# Substitutions in a nanobody designed against a DUF2795 domain-containing protein

A binder for this site had to cover exposed leucine, valine and phenylalanine side chains while accommodating the acidic, basic and polar groups among them. Burying nonpolar surface is generally favorable, but a polar group taken out of water needs a new partner. The site lay across helices and adjoining loops of a DUF2795 domain-containing protein from Pseudonocardiaceae, and the binder was a nanobody (VHH).

Target sequence, possibly one domain of the protein: MEVVPTRSEPVLTQTEIVDCVEDAFLSGSATVTGLLDAALRCQARPAVFAALVQLPERSYVSVMDVLSSLPDLPYTVD

Starting nanobody: QVQLVETGGGLVQPGGSLRLSCTASGFTLSDGPNHWVRQAPGKGLEWLSSIEADPNDKSYADSVKGRFTISRDNAKNTLYLQMNSLQPDDTAVYFCARVLLGESGRPEPYWGQGTQVTVSS

A model of the two together, with the target as the first chain:
């Protein structure tokens, strides 16, 4: 039953992705590895990691570049 | 075969010290960032500290700054966390973490089974 969220976790949103990875871009572009490192420092929940591991292997130039490469996510829920 | 093994946990009194070790196999620690995180009972993961490929490039969470020190011994491929002035709130399972390519060929976070630290009088 705990596929992506562990329990009654909130739905993953674009805002949550932005908040967890924005620090990866402080020095410019980021690879998927750099995005995952930023998510660790942000204490991201498992759903964020599950989304990020699906990204194509390439360099990303911005958070918007990341979002455009993920499955459609709601912008916000609340 | 990527493996991380955390050791050095135990029971200590408040104000005590412990040094945790994380021995890596199947990859070289110095090729990228490595992290210490912890998980207290019933809580999510809390990031504590990171050390970059450049060992002088270190960062700490505010909750541990000044008490914990991250370091790395490249010859032993081992990451350390020196923990001083331990408090009951530091009770948790401690993990070292690294992002590497998984068996799927995609980047994934890795950590070991963790080592228990218990701070109790």
């Amino acid at each position: 039953m705990e596929v992506v969220p562990t329990r009654s976790e909130p739905v993953l949103t674009q805002t949550e992705i932005v908040d967890c990875v924005e620090d990866a871009f402080l020095s410019g572009s980021a690879t998927v590895t750099g995005l995952l490192d930023a998510a660790l420092r942000c204490q991201a929940r498992p759903a964020v990691f599950a989304a990020l591991v699906q990204l194509p292997e390439r360099s990303y130039v911005s958070v918007m570049d990341v979002l455009s490469s993920l499955p459609d996510l709601p912008y916000t829920v609340d | 075969q990527v493996q991380l093994v955390e050791t050095g946990g135990g029971l200590v009194q408040p104000g005590g010290s412990l040094r945790l070790s994380c021995t890596a196999s199947g990859f070289t620690l110095s090729d990228g960032p490595n992290h210490w995180v912890r998980q207290a009972p019933g809580k999510g993961l809390e990031w504590l500290s990171s050390i970059e490929a450049d060992p002088n490039d270190k960062s700490y969470a505010d909750s541990v700054k000044g008490r914990f020190t991250i370091s790395r011994d490249n010859a032993k491929n081992t990451l350390y966390l020196q923990m001083n002035s331990l408090q009951p709130d530091d009770t948790a399972v401690y993990f070292c973490a690294r992002v590497l390519l998984g068996e799927s060929g995609r980047p994934e976070p890795y950590w070991g089974q963790g080592t228990q630290v218990t701070v109790s009088s």

All structures and effects on binding came from computer models, not from measurement. Residues are numbered sequentially along each chain, rather than by an antibody convention.

In the starting model, the nanobody's H35 hydrogen-bonded to target D37, and its E52 formed a salt bridge with target R41. Framework residue W47 lay against target L40 and R41 and made a backbone hydrogen bond to Q43. The third complementarity-determining region (CDR3) reached across target V32, T33, L36, D37, F49 and the stretch from V53 to E57. Each variant was compared with the reference, meaning the best design up to that point, initially the starting nanobody. All substitutions were in the nanobody.

(1) The first variant combined H35Q in CDR1 with G105R in CDR3. H35 had hydrogen-bonded to target D37 and rested against D37 and L40, whereas G105 had no consistent contact. Predicted binding was weaker, and the starting design remained the reference. The variant could not be placed reliably on the target. Glutamine may have failed to reproduce the histidine ring's combination of hydrogen bonding and packing, but its effect could not be separated from that of the arginine.

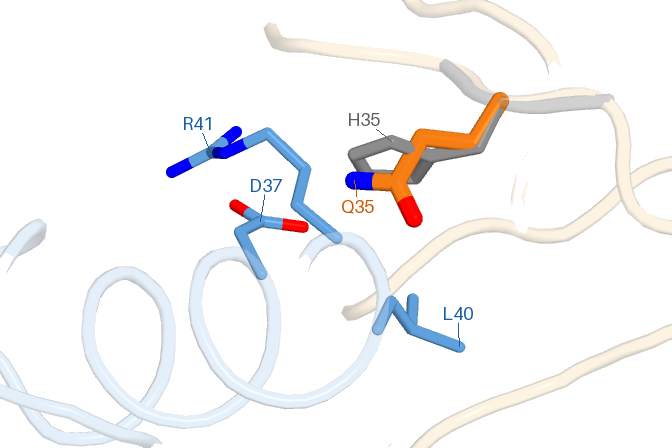
H35Q overlaid on the reference pose near target D37, L40 and R41, with the old side chain in gray, the new one in orange and target residues in blue. Each close-up shows one of several predicted models, with close polar atoms joined by dashes; only those that persist from model to model count as bonds in the text.

(2) P107L replaced a CDR3 proline that sat against target V32, T33 and E57. The substitution was predicted to impair binding and was not kept. No dependable bound structure emerged. Although leucine could in principle pair with the target's valine, it projects farther than proline and may not have had room.

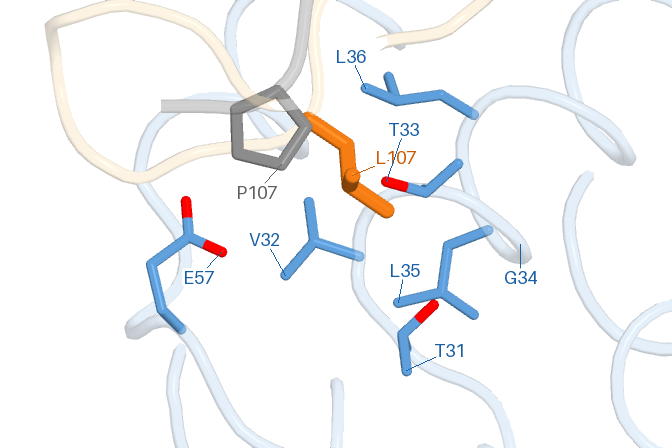
P107L overlaid on the reference pose, with target residues T31 through L36 and E57.

(3) R106I exchanged a CDR3 arginine for a branched nonpolar residue. The arginine had hydrogen-bonded to the backbone of target V53, Q54 and L55 and lain along Q54. The modelled interaction became weaker, so R106 stayed. The variant's placement was uncertain, but an isoleucine side chain cannot donate hydrogen bonds. Backbone carbonyls are often exposed where a helix ends, as one did here, and they probably lost a suitable partner.

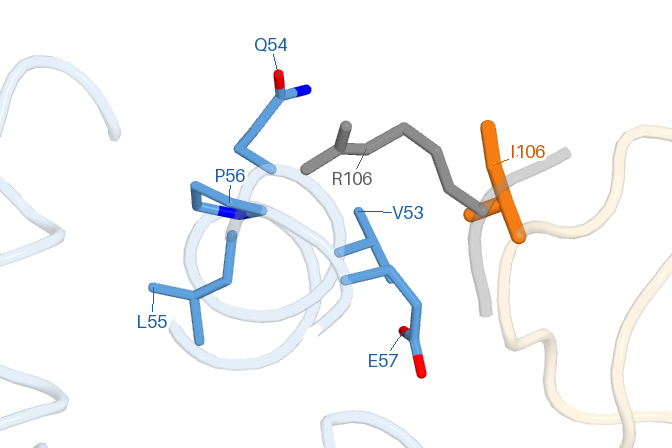
R106I beside the target segment from V53 to E57.

(4) P107A put alanine in place of the proline that contacted target V32, T33 and E57. Predicted binding was stronger, and this variant became the reference. A107 still touched V32 and T33 and now made a backbone hydrogen bond to E57. Unlike proline, alanine has a backbone NH to donate, which plausibly allowed this bond without adding bulk. The gain came despite the loss of contacts between nanobody E46 and target Q43, and between nanobody A97 and target L40.

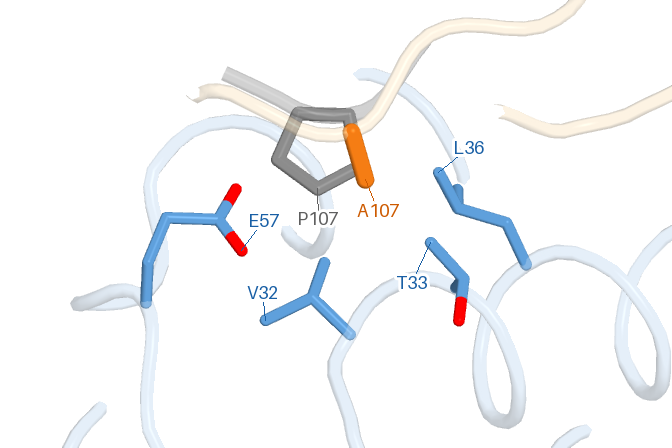
P107A with target V32, T33, L36 and E57.

(5) L101P altered a CDR3 leucine that only grazed target T33 and E57. This was predicted to weaken binding, and leucine was retained. Modelling gave no reliable complex, and the marginal original contacts did not explain the result. Proline may have restricted the backbone in a way that disturbed the rest of the loop.

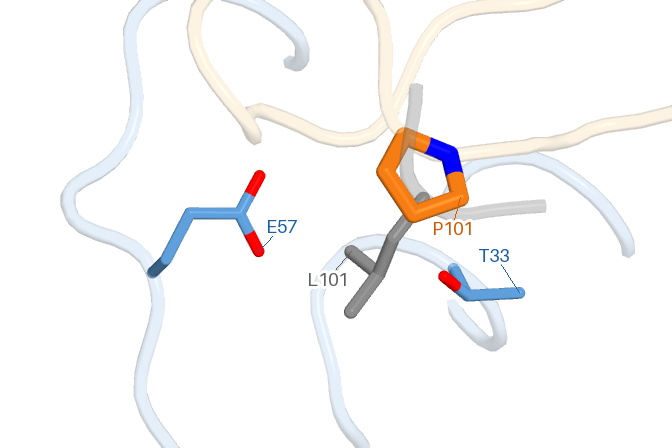
L101P with target T33 and E57.

(6) V99K and G105H were introduced together in CDR3. V99 had nestled against target T33, L36 and D37, while G105 lightly brushed E57. The modelled interaction became much weaker, and neither substitution was carried forward. The new contacts could not be established. Lysine might seem a partner for D37, but placing its long, charged chain in a packed position beside L36 may have been costly. The histidine could also have contributed.

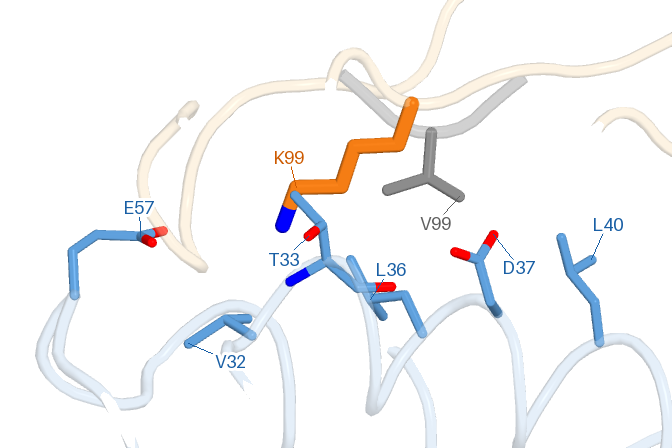
V99K superimposed on the reference pose, among target V32, T33, L36, D37, L40 and E57.

(7) G105A was paired with R106Y. In the reference, G105 made only glancing contact with target E57, and R106 hydrogen-bonded to the backbone of target V53 and Q54. Predicted binding was far weaker, leaving the reference unchanged. No trustworthy pose was obtained. As with isoleucine in variant 3, tyrosine probably could not replace arginine's several hydrogen-bond donors, although losing the flexibility of the adjacent glycine may also have mattered.

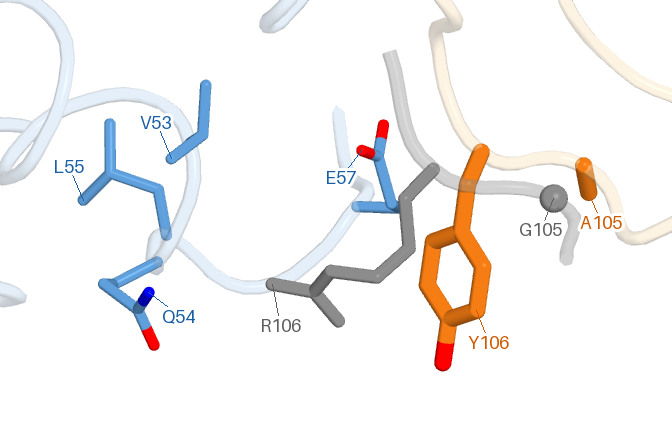
R106Y and G105A overlaid on the reference pose, with target V53, Q54, L55 and E57.

(8) A107F placed an aromatic ring where alanine had touched target V32 and T33 and made a backbone hydrogen bond to E57. It was predicted to impair binding severely and was discarded. The bound arrangement was unresolved. Together with the leucine in variant 2, the result suggested that space at this position mattered more than added hydrophobic surface.

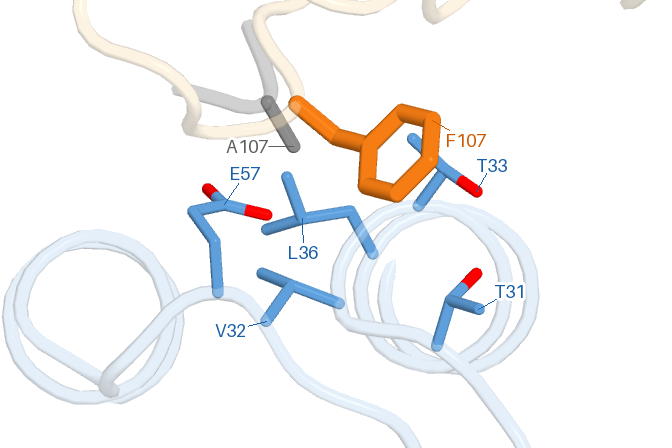
A107F superimposed on the reference pose near target T31, V32, T33, L36 and E57.

(9) V99Q and G105E changed the valine lying against target T33, L36 and D37 and the glycine at the edge of target E57. The pair was predicted to weaken binding greatly, and the P107A design remained the reference. Without a reliable pose, two explanations stayed open. A polar amide may have suited the valine's packed position poorly, or the new glutamate may have been repelled by E57.

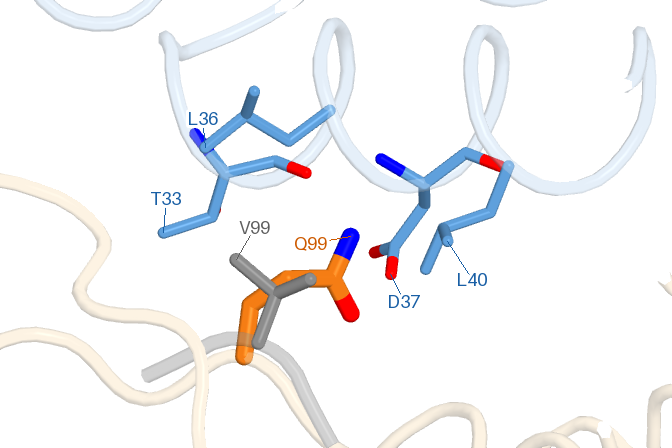
V99Q overlaid on the reference pose, with target T33, L36, D37 and L40.

(10) Two prolines were replaced, by P33A in CDR1 and P109V in CDR3. P33 had rested on target D37. P109, although it touched target F49 in the starting model, had no persistent contact in the reference. The modelled interaction grew stronger, and both substitutions joined P107A in the new reference. V109 packed against target L40 and F49, and nanobody framework residue W111 gained contact with L40. Meanwhile, A33 only skimmed D37, and A107 lost contact with target T33. Fuller coverage of the nonpolar L40 and F49 surface was a likely source of the gain, but neither substitution was tested alone.

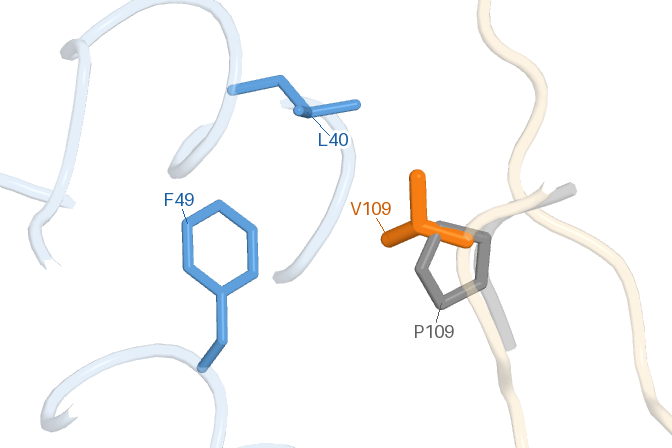
P109V with target L40 and F49.

(11) A107P restored the original proline where alanine now contacted target V32 and made its backbone hydrogen bond to E57. Predicted binding was much weaker, so alanine was kept. The proline lay against V32 and E57 without that hydrogen bond, and nanobody V99 lost contact with target D37. This reversal supported the inference from variant 4 that a free backbone NH was valuable here, and that packing alone did not replace it.

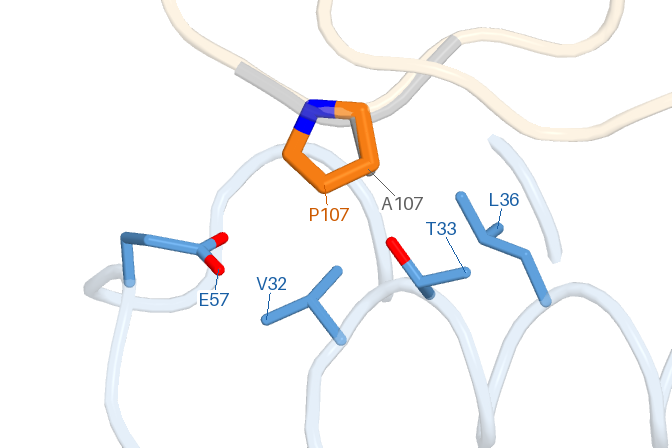
A107P with target V32, T33, L36 and E57.

(12) A33V was combined with A107K. A33 had scarcely reached target D37, whereas A107 touched target V32 and hydrogen-bonded through its backbone to E57. The modelled interaction weakened sharply, and the variant was set aside. Its contacts could not be assigned with confidence. Any attraction between lysine and E57 was apparently insufficient, perhaps because the long side chain crowded the site, though a cost from the valine could not be excluded.

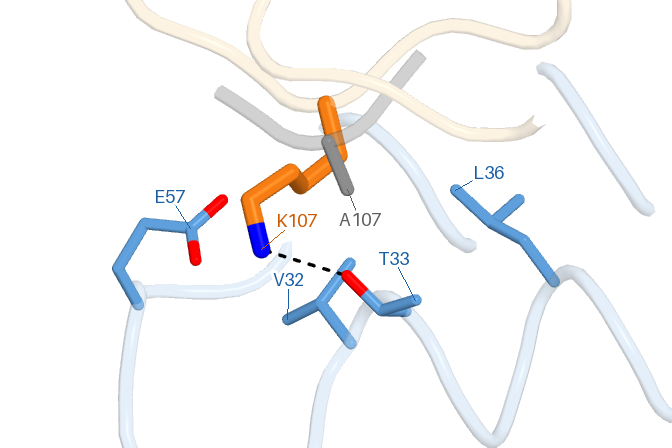
A107K beside target V32, T33, L36 and E57.

(13) A33R in CDR1 and E108F in CDR3 enlarged two peripheral residues, which had made only faint contact with target D37 and L36, respectively. Together they were predicted to impair binding greatly, and neither was retained. No convincing complex was obtained, and the earlier contacts offered little explanation. Arginine near an aspartate and phenylalanine near a leucine looked complementary, but either may have lacked the room or orientation to make that pairing.

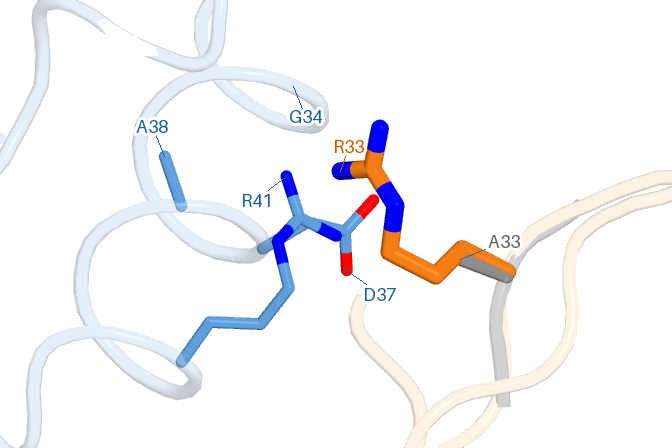
A33R overlaid on the reference pose, with target G34, D37, A38 and R41.

(14) E52D in CDR2 accompanied A107L. E52 had formed the salt bridge with target R41, and A107 had supplied contact with target V32 and the backbone hydrogen bond to E57. Predicted binding was far weaker, and the reference stood. The variant had no well-defined pose. Aspartate kept the charge but, being one methylene shorter, may have reached R41 less easily. Leucine at 107 had already been unfavorable alone in variant 2, so the loss could not be assigned to E52D.

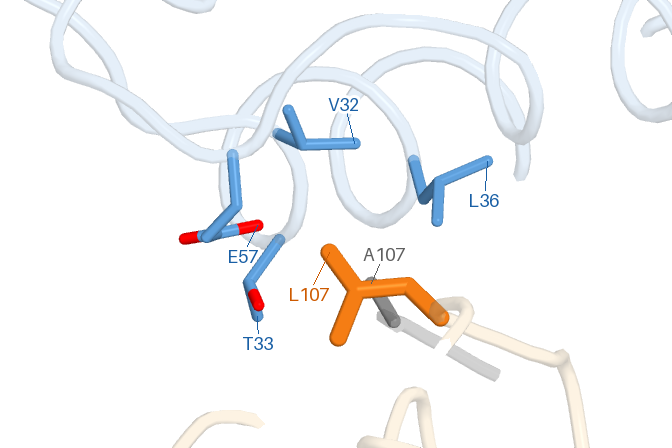
A107L near target V32, T33, L36 and E57.

(15) A107R, made alone, replaced the alanine that lay against target V32 and hydrogen-bonded through its backbone to E57. The modelled interaction became much weaker, and A107 was again retained. Although the new contacts were uncertain, this variant isolated the effect of a long cationic residue at this position. It fared poorly despite the nearby glutamate, consistent with a size limit that applied to charged and nonpolar side chains alike.

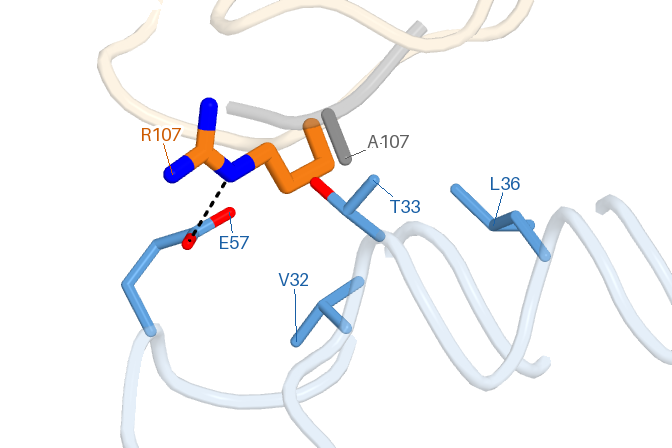
A107R with target V32, T33, L36 and E57.

(16) V99P introduced proline at the CDR3 position that packed against target T33, L36 and D37. The substitution was predicted to improve binding and was carried forward. P99 preserved those contacts and also reached target L40, while nanobody L101 settled against target E57. The compact, nonpolar ring probably fitted the helix surface well, and it may have steadied a useful loop conformation. The contrast with L101P and A107P suggested that proline's value depended on the local backbone geometry and hydrogen bonding.

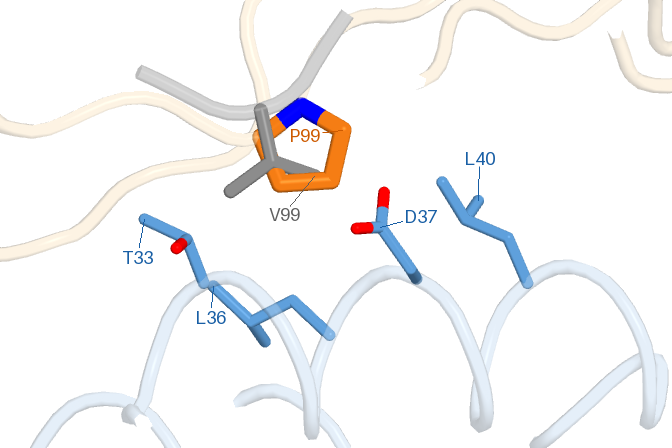
V99P with target T33, L36, D37 and L40.

Variant 16 was the best design overall, carrying P33A, V99P, P107A and P109V. Its predicted binding was much stronger than that of the starting nanobody, and its interface was modelled with confidence.

Final nanobody: QVQLVETGGGLVQPGGSLRLSCTASGFTLSDGANHWVRQAPGKGLEWLSSIEADPNDKSYADSVKGRFTISRDNAKNTLYLQMNSLQPDDTAVYFCARPLLGESGRAEVYWGQGTQVTVSS

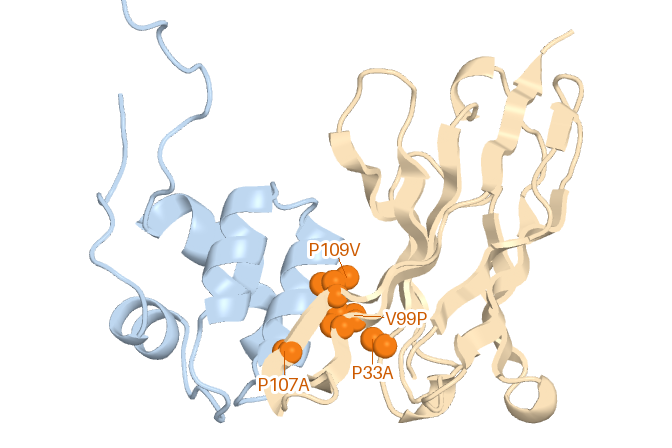
The whole final complex, with the target in pale blue, the nanobody in pale orange and the side chains that differ from the start as orange spheres.

For this target, the predictions favored compact nonpolar side chains over the helical surface, surrounded by well-placed polar contacts. In the best model, nanobody P99 and V109 together covered target L36, L40 and F49, with the framework tryptophans W47 and W111 also meeting L40. Around them, nanobody H35 hydrogen-bonded to target D37, nanobody E52 paired with target R41, and nanobody R106 bonded to the target backbone from V53 to L55. Of these polar residues, arginine at 106 had the most direct support, since H35 and E52 were changed only alongside other positions. The clearest preference was at nanobody position 107, where alanine offered a small side chain beside target V32 and a backbone able to bond to E57.

The predictions argued against proline or bulky residues at 107, proline at 101, and loss of the arginine at 106. They also disfavored lysine or glutamine at 99, larger replacements for alanine at 33, phenylalanine at 108 and replacement of G105, though only in paired substitutions. A nearby opposite charge or hydrophobic residue on the target was not sufficient reason to enlarge a side chain, and the favored designs combined close packing by small residues with an intact set of hydrogen bonds.